A nanobody against a DUF488 domain-containing protein

The starting design was a nanobody that met its target, a DUF488 domain-containing protein from Nitrosopumilales, with both its loops and its framework. The binding changes described here were predicted from computed structures, and nothing was measured.

Target sequence: MIKLRNAEIRCTFIIQKKGAKHMIKTKSIYKPIEEEDGLRVLITRWYPRGVKRERYDIWVRELAPSAELLKRYKNTLIDWDDFKMSLLSELRDNLDSVEAIQALQARSNMQDITLLCYEKDGCPCHRHMVKDLVEDPRLLDAQFVSEHTNNHKRRSMDSHISYEEAIMIP

Starting design: QVQLVETGGGLVQPGGSLKLSCAASGSDLSDYISGWYRQAPGKQRELVATMRIDGTAKSEDSVKGRFTISRDNAKNTVYLQMNSLKPEDTAVYYCNAVPVDSSISDYWGQGTQVTVSS

A model of the two together, with the target as the first chain:
Amino acid sequence: MIKLRNAEIRCTFIIQKKGAKHMIKTKSIYKPIEEEDGLRVLITRWYPRGVKRERYDIWVRELAPSAELLKRYKNTLIDWDDFKMSLLSELRDNLDSVEAIQALQARSNMQDITLLCYEKDGCPCHRHMVKDLVEDPRLLDAQFVSEHTNNHKRRSMDSHISYEEAIMIP
Amino acid sequence: QVQLVETGGGLVQPGGSLKLSCAASGSDLSDYISGWYRQAPGKQRELVATMRIDGTAKSEDSVKGRFTISRDNAKNTVYLQMNSLKPEDTAVYYCNAVPVDSSISDYWGQGTQVTVSS
């Protein structure tokens, strides 16, 4: 397969947020609440078991994978790379999801944001992908990005190479 | 959908005080995260203080000890008490409400000018 891509050229084009005083973080909902968390945004499909309402600020279900996608991944019918591509497609094709990503990006210019789901830190979780999309919503355009990347090609993920790849640790 | 109207801005000398009000209509503010933001000329809008739905208040470090957010549910109004005002507090102040259970669609007031000058 040919993966000569405008996205590889554009992947070296990093949009740097000017005067970035605020961070977007990812965190397990089960970790302690910290003042530096800022706005705490739950992005799960279902309400986390055993979690009191005080542990998050808003719940944005539009940023969660579909129940069917989660089922396919949990039943090992697809791997993590396929899950990410399917989730990207789900988010891109849902206007409410696109609007939520754009709204979170705009808000990140005004305060810190922490994206929350169940998984322990360092485990595969969609919150890391959502963080990347909120930081750069142009990644929703797989045509814009994937013209230069990775359709079937598997790349080893390494925590030292890019913040996107550093966050999405298998 | 909620509509927000700020009042209480004005000109004040350094060291003075003002109290901003944000009256909400269309929905109860108790279903929203309320906040005060400010934007000085040539700067990005920044968070000043927030009020969670349970009434927990937080002021940002730049105004901690001087500004206090509060809410009166009976009047459907959120306030910002500003004390010990400094020239660097000069900005347009905006009220914001974020619904807690669906999207992050923000609702903003039109802003009120606060000017701290001799």
């Amino acid at each position: 397969m040919i993966k000569l891509r405008n996205a590889e050229i554009r992947c070296t084009f990093i949009i740097q947020k000017k005067g970035a005083k605020h961070m977007i973080k990812t965190k397990s909902i089960y970790k302690p609440i910290e003042e530096e968390d800022g706005l705490r945004v739950l992005i799960t499909r279902w309400y986390p078991r055993g979690v009191k309402r005080e542990r998050y600020d808003i719940w944005v279900r539009e940023l969660a994978p579909s129940a069917e996608l989660l089922k396919r991944y949990k039943n090992t019918l697809i791997d993590w790379d396929d899950f990410k591509m399917s989730l990207l497609s789900e988010l891109r094709d849902n206007l409410d999801s696109v609007e939520a990503i754009q709204a979170l990006q705009a808000r990140s210019n005004m305060q810190d944001i922490t994206l929350l789901c169940y998984e322990k830190d360092g485990c595969p979780c969609h919150r890391h992908m959502v963080k990347d999309l909120v930081e750069d919503p142009r990644l929703l355009d797989a045509q814009f990005v994937s013209e230069h990347t990775n359709n079937h090609k598997r790349r080893s993920m390494d925590s030292h190479i890019s913040y996107e790849e550093a966050i999405m640790i298998p | 959908q909620v509509q927000l109207v700020e009042t209480g801005g004005g000109l004040v000398q350094p060291g003075g005080s003002l109290k901003l009000s944000c009256a909400a209509s269309g929905s109860d503010l108790s279903d929203y995260i309320s906040g005060w933001y400010r934007q000085a000329p040539g700067k990005q809008r920044e968070l000043v203080a927030t009020m969670r739905i349970d009434g927990t208040a937080k002021s940002e470090d730049s105004v901690k000890g001087r500004f206090t957010i509060s809410r009166d549910n009976a009047k459907n109004t959120v306030y910002l008490q500003m004390n010990s005002l400094k020239p660097e507090d000069t900005a347009v102040y905006y009220c914001n409400a974020v619904p807690v259970d669906s999207s992050i669609s923000d609702y903003w007031g039109q802003g009120t000018q606060v000017t701290v000058s001799s």

With each chain numbered sequentially, the binder's framework residues Tyr37, Arg45, Leu47 and Trp108 gathered around target Met110 and Gln111. Binder Tyr37 and Asn96 hydrogen-bonded to target Arg107, which also formed a salt bridge with binder Asp106. In CDR3, Ile104 rested against target Ile58, Ala103 and Leu104. Binder Ile33 in CDR1 and Arg52 in CDR2 met target Asp57, while binder Lys58 and Lys64 held target Glu35. Every mutation was made in the binder, each time starting from the current lead.

The first design changed Asp101 to Gly and Ser102 to Ala, and its predicted affinity came out far behind the starting design. In CDR3, Asp101 had lacked a steady partner, and Ser102 had only brushed target Trp59 and Val60. The variant could not be placed reliably, a loss those sparse contacts did not explain.

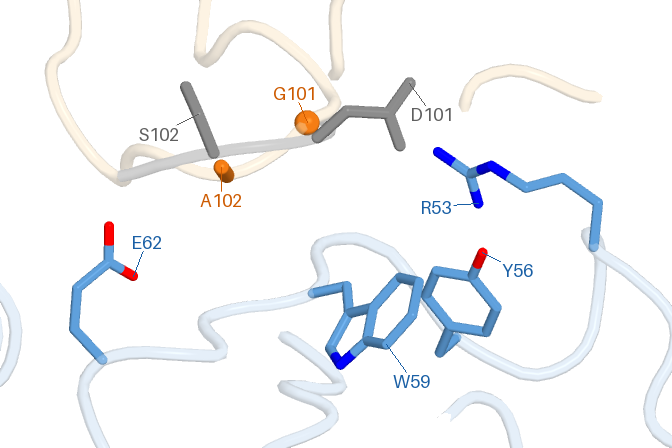
Asp101 to Gly and Ser102 to Ala near target Arg53, Tyr56, Trp59 and Glu62, with old side chains gray, new ones orange and target residues blue. Here and below, any dashes link polar atoms that lie close in one sampled model; the description keeps to bonds found in a majority of the models.

The bottom line on Val100 to Ser with Ser105 to Leu was essentially unchanged predicted binding. Val100 had grazed target Arg53 and the stretch from Asp57 to Trp59. Serine hydrogen-bonded to Arg53 and paired its backbone with that of Trp59, and binder Ile104 picked up target Ala100. Position 105 found no lasting partner either way. The extra contacts brought no clear gain, so the starting design stayed.

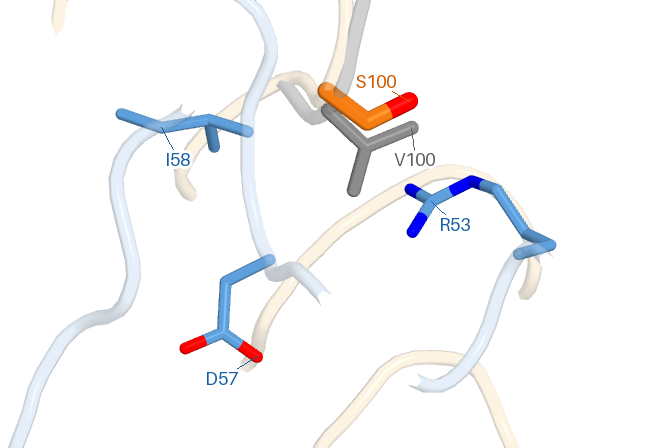
Val100 to Ser beside target Arg53, Asp57 and Ile58.

Changing Arg52 to Thr and Asp101 to Thr sharply weakened predicted binding, leaving no dependable model of the complex. Threonine, short and neutral, could not reproduce the salt bridge from Arg52 to target Asp57, although the mutation at 101 may also have contributed.

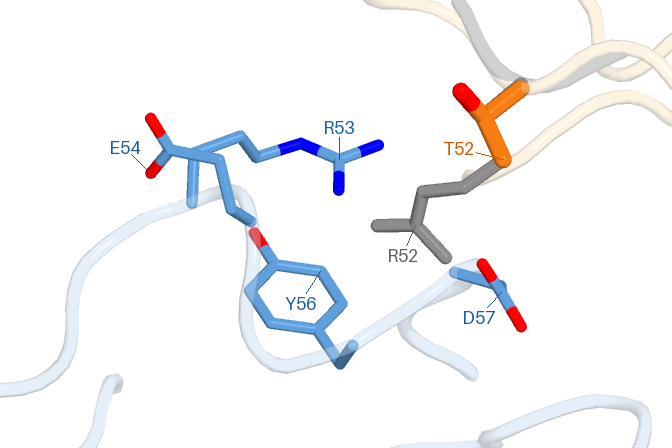
Arg52 to Thr, laid onto the earlier pose, near target Arg53, Glu54, Tyr56 and Asp57.

With Arg52 to His and Ile104 to Val, computed affinity fell far behind the current lead, and the binder's placement became uncertain. Histidine is shorter than arginine and mostly uncharged, while valine offers less surface for target Ile58, Ala103 and Leu104. Either loss could have mattered.

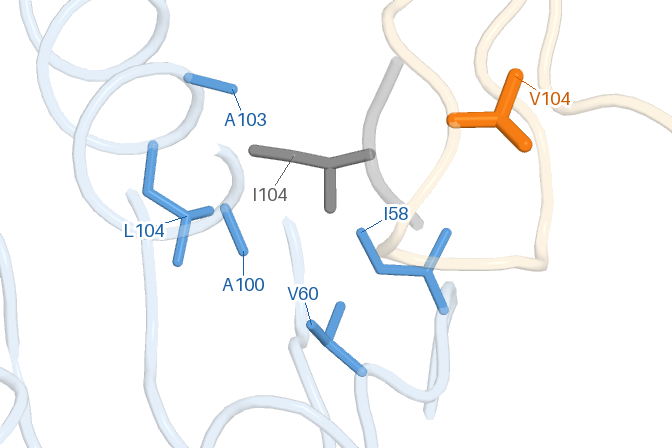
Ile104 to Val, laid onto the earlier pose, among target Ile58, Val60, Ala100, Ala103 and Leu104.

For Asp101 to Phe alone, the verdict was much poorer predicted binding, without a trustworthy pose. Since the aspartate had no regular contact to lose, the interface offered little explanation. Perhaps the loop needed a small polar residue here to keep its shape.

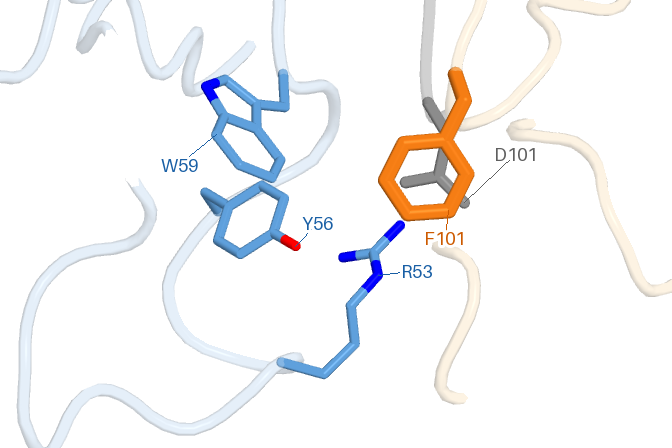
Asp101 to Phe near target Arg53, Tyr56 and Trp59.

Ser103 to Asp together with Asp106 to Glu greatly weakened modelled binding, and no convincing arrangement emerged. Ser103 had lain at the edge of target Glu62, where an added negative charge might be repelled. Glutamate kept the charge at 106, but its extra length may have strained the salt bridge to target Arg107.

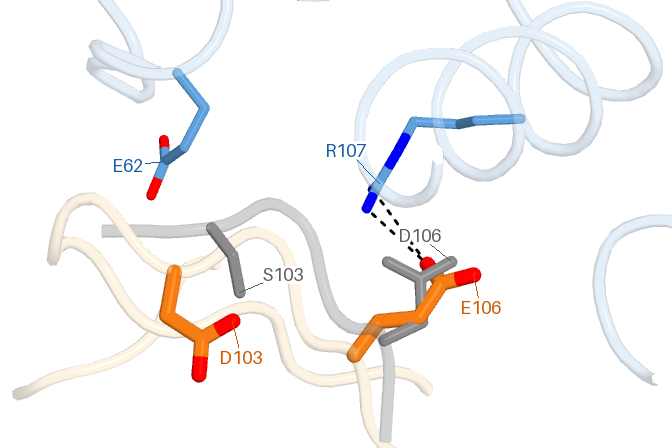
Ser103 to Asp and Asp106 to Glu with target Glu62 and Arg107.

The expected affinity of the design carrying Val100 to Tyr and Ser102 to Ile came out far behind the current lead. Both original residues had lightly touched the target around Trp59. The larger replacements may have crowded that strand, though the model was too uncertain to show it.

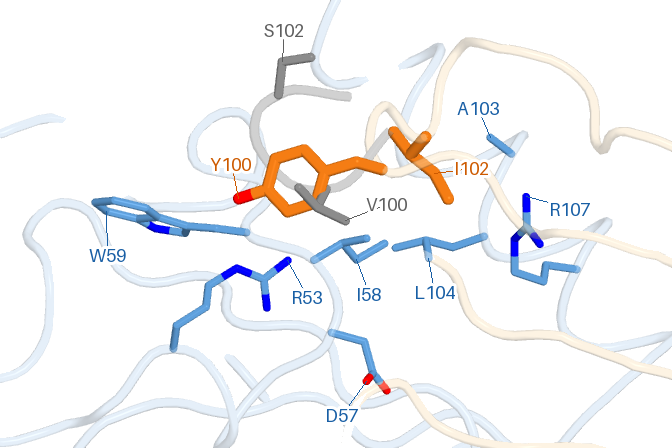
Val100 to Tyr and Ser102 to Ile near target Arg53, Asp57, Ile58 and Trp59.

For Ile104 to Leu, the upshot was about the same predicted binding, and the mutation was not kept. Isoleucine had nestled against target Ile58, Ala103 and Leu104, whereas leucine only skimmed target Ala100. That particular packing was apparently dispensable.

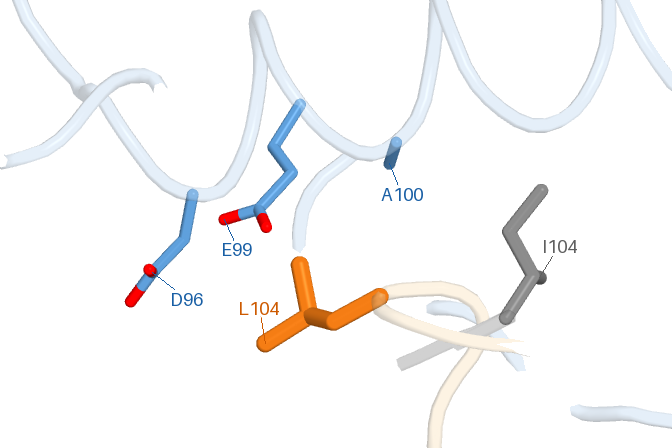
Ile104 to Leu, with the old binder laid onto the new pose, near target Asp96, Glu99 and Ala100.

Ile33 to Val with Ile53 to Val improved predicted binding, and this design became the current lead. Each mutation trimmed away one carbon. Val33 still leaned on target Asp57, and Val53 in CDR2 still grazed target Arg53, while binder Ile104 gained contact with target Ala100. The smaller side chains may have let the binder settle more comfortably, but their separate effects were unknown.

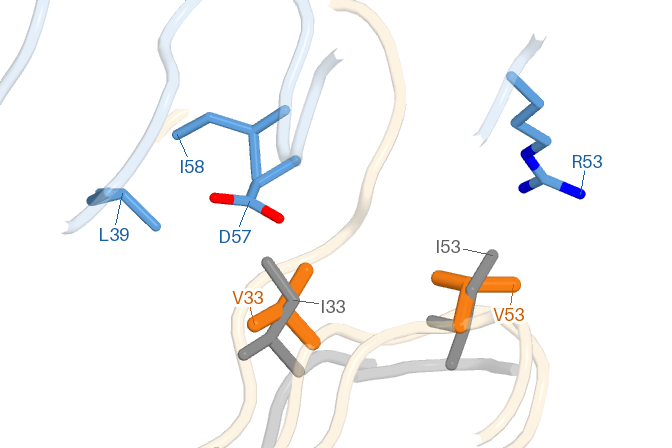
Ile33 to Val and Ile53 to Val with target Leu39, Arg53, Asp57 and Ile58.

Set against this lead, the computed affinity of Ile104 to Val with Asp106 to Tyr fell far short, and no reliable pose remained. Tyrosine removed the charge that had paired with target Arg107, and valine shortened the side chain lying against the target's Ala100, Ala103 and Leu104. The two effects could not be separated.

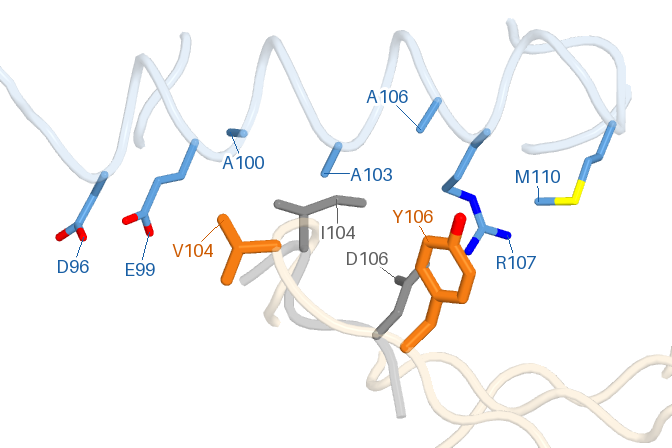
Ile104 to Val and Asp106 to Tyr along target Ala100, Ala103, Arg107 and Met110.

The bottom line on Arg52 to Thr, now by itself, was far poorer predicted binding. This single mutation was enough to leave the binder without a well-defined position. In this lead, the long, positive side chain bridging to target Asp57 appeared to be an important anchor.

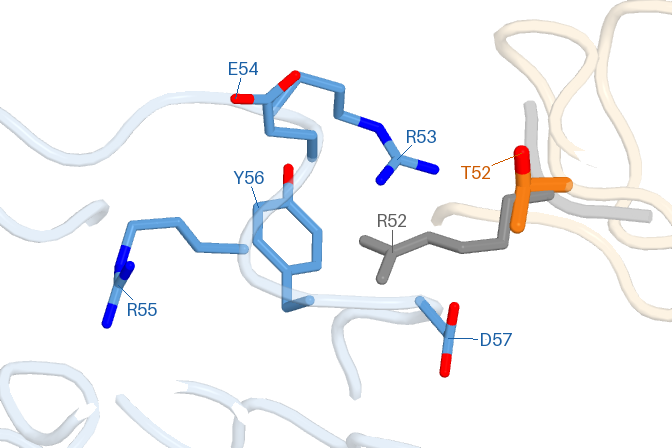
Arg52 to Thr beside target Arg53, Glu54, Tyr56 and Asp57.

Arg52 to Leu combined with Asp101 to Thr severely weakened predicted binding and again left the placement unresolved. In the current lead, Asp101 had formed a salt bridge with target Arg61. Neutral replacements therefore removed the charges facing both Arg61 and Asp57 of the target, a plausible reason for the drop.

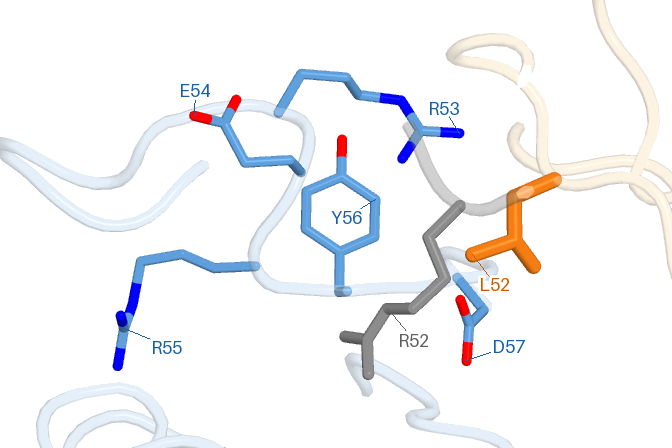
Arg52 to Leu beside target Arg53, Glu54, Tyr56 and Asp57.

With Asp101 to Gly alone, modelled affinity came out behind the current lead. The salt bridge to target Arg61 disappeared. Glycine made a backbone hydrogen bond with target Trp59, but binder Val100 lost the one it had been making there. The bond had simply moved along the loop, apparently leaving nothing to compensate for the missing charge.

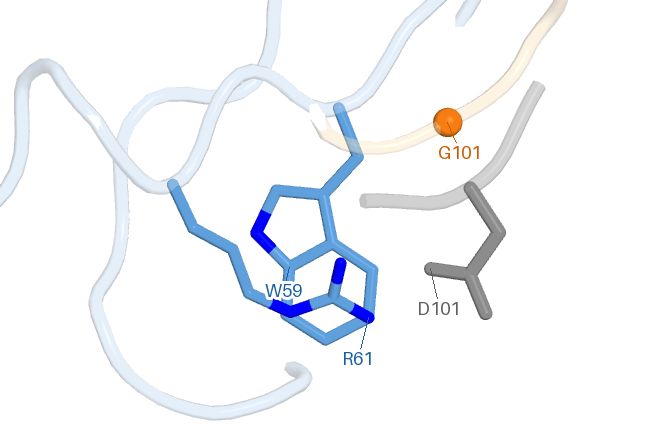
Asp101 to Gly with target Trp59 and Arg61.

For Val100 to Ser with Ser103 to Val, the result was improved predicted binding and a new current lead. Ser100 kept the backbone bond to target Trp59. Where Ser103 had grazed target Glu62, valine settled among target Ile58, Ala100, Ala103 and Leu104. Covering that nonpolar patch was a likely benefit, although neither mutation was tested alone.

The whole binder also shifted. Its Asp31 gained a salt bridge and a backbone hydrogen bond to target Arg53, and its Val33 reached target Leu39. Meanwhile, binder Arg45 and Leu47 lost contacts with target Met110, and Arg52 lost its salt bridge to target Asp57, so that bridge was not required in every pose.

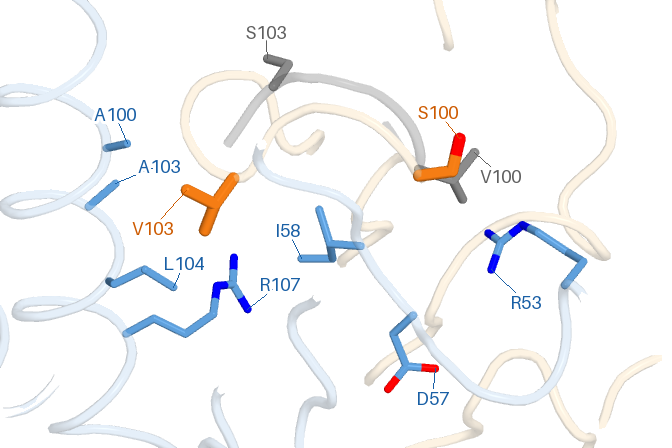
Val100 to Ser and Ser103 to Val near target Arg53, Ile58, Ala100, Ala103 and Leu104.

Asp54 to Pro improved computed binding and was carried forward. Both residues lay against target Glu54, so proline probably helped by removing a negative charge beside another, and perhaps by stiffening CDR2. Binder Arg45 and Leu47 regained their hold on target Met110, and binder Glu46 hydrogen-bonded to target His22. In exchange, binder Asp31 lost its backbone bond to target Arg53, Val33 left target Leu39, and Arg52 lost a bond to the backbone of target Glu34.

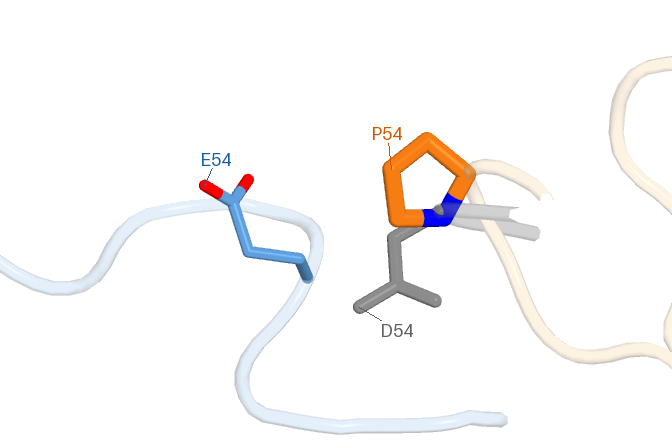
Asp54 to Pro, with the old binder laid onto the new pose, beside target Glu54.

The predicted affinity of Pro99 to Arg with Ile104 to Leu came out ahead, making this design the current lead. Arginine, like proline, only brushed target Ile58. Leucine kept target Glu99 but gave up Asp96 and Ala100, and binder Val103 drew away from target Ala103. The gains lay elsewhere: binder Glu46 formed a salt bridge with target Lys21, and Ser100 hydrogen-bonded to target Arg53. A rearranged loop may have been responsible, since the mutated residues' own contacts did not explain the improvement.

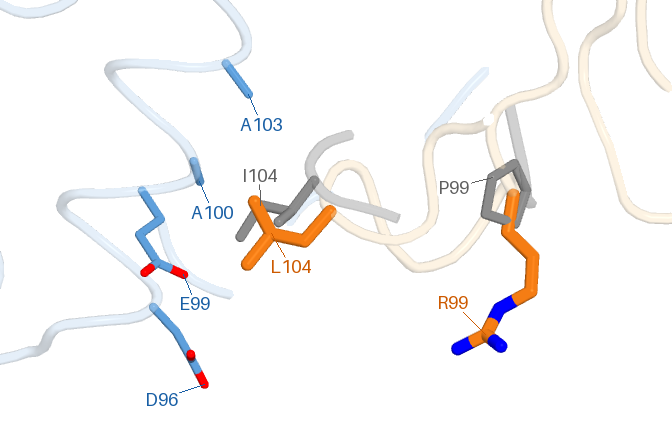
Pro99 to Arg and Ile104 to Leu near target Asp96, Glu99, Ala100 and Ala103.

The verdict on Ser100 to Gly with Val103 to Trp was poorer predicted binding. Glycine lost the hydrogen bonds to target Arg53 and Trp59. Valine had fitted against target Val60 and Ala100, but tryptophan merely skirted Val60, Glu62 and Asp96, and binder Leu104 came off target Glu99. The ring was probably too large for the patch, though the lost bonds could also account for the decline.

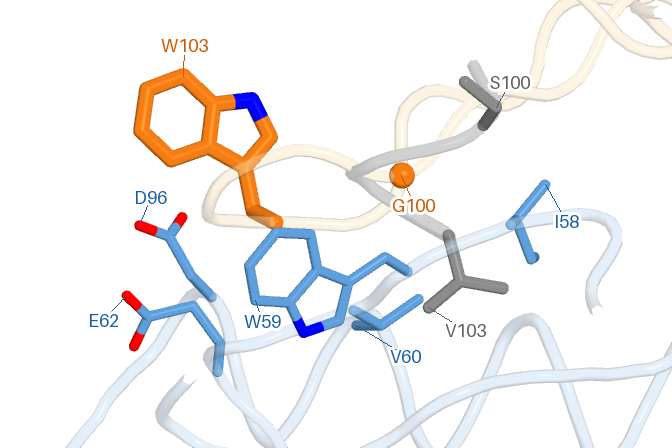
Ser100 to Gly and Val103 to Trp, with the old binder laid onto the new pose, near target Ile58, Trp59, Val60, Glu62 and Asp96.

Arg52 to His with Ser102 to Gly weakened modelled binding. Despite sitting near the like-charged target Arg40, Arg52 had by now recovered its salt bridge to target Asp57 and was bonding to the backbone of target Glu54. Histidine managed only a hydrogen bond to Asp57. Position 102 traded a faint contact with target Trp59 for one with Glu62. Binder Ser100 lost target Arg53, changed its bonding to Trp59 and took over from Val103 against target Val60, while binder Val98 reached target Arg107. Either mutation might have unsettled the interface.

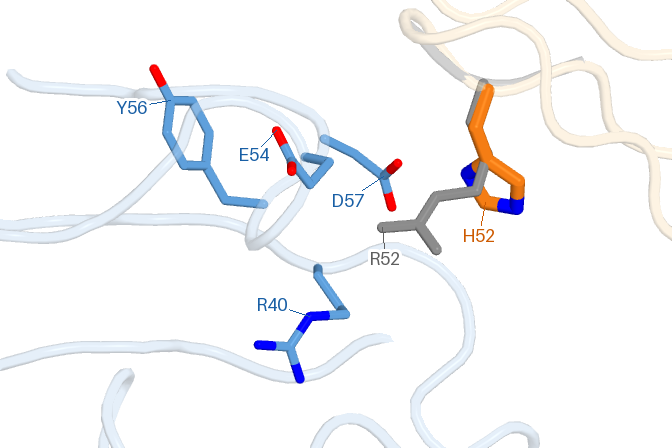
Arg52 to His with target Arg40, Glu54, Tyr56 and Asp57.

The best design overall was thus the one reached with Pro99 to Arg and Ile104 to Leu. It also carried Ile33 to Val, Ile53 to Val, Asp54 to Pro, Val100 to Ser and Ser103 to Val. Its interface was modelled with confidence, and it was predicted to bind far better than the starting design.

Final design: QVQLVETGGGLVQPGGSLKLSCAASGSDLSDYVSGWYRQAPGKQRELVATMRVPGTAKSEDSVKGRFTISRDNAKNTVYLQMNSLKPEDTAVYYCNAVRSDSVLSDYWGQGTQVTVSS

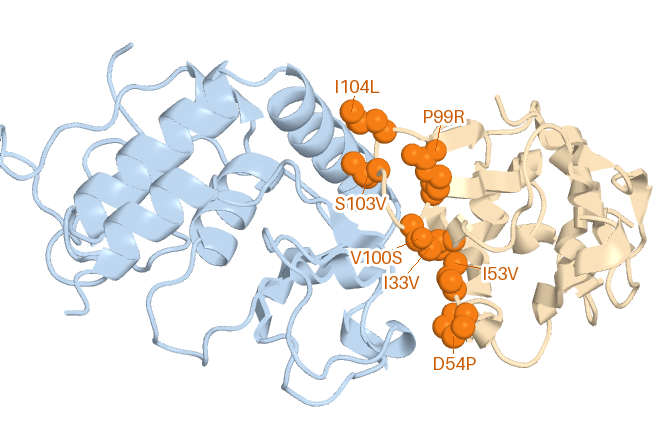
The whole final complex, with the target pale blue, the binder pale orange and the side chains that differ from the start as orange spheres.

So what did this target want? The predictions favored a long, positive arginine at binder position 52, facing target Asp57, and a proline in place of the acid beside target Glu54. They favored compact side chains at the interface: valines at 33 and 53, a serine at 100 bonding to target Arg53 and Trp59, and a valine at 103 on the patch around target Val60 and Ala100. Those preferences came from paired mutations, as did the one for Arg99. Position 104 accepted isoleucine or leucine. Around these, the best model retained binder Tyr37, Arg45, Leu47 and Trp108 at target Met110, Asp106 at target Arg107, Lys58 and Lys64 at target Glu35, and Glu46 at target Lys21.

The predictions argued against replacing binder Arg52 or Asp101, even where the aspartate showed no steady contact. More tentatively, they disfavored aromatic rings at 100 and 103, an acid at 103, valine at 104, and any change to the aspartate at 106.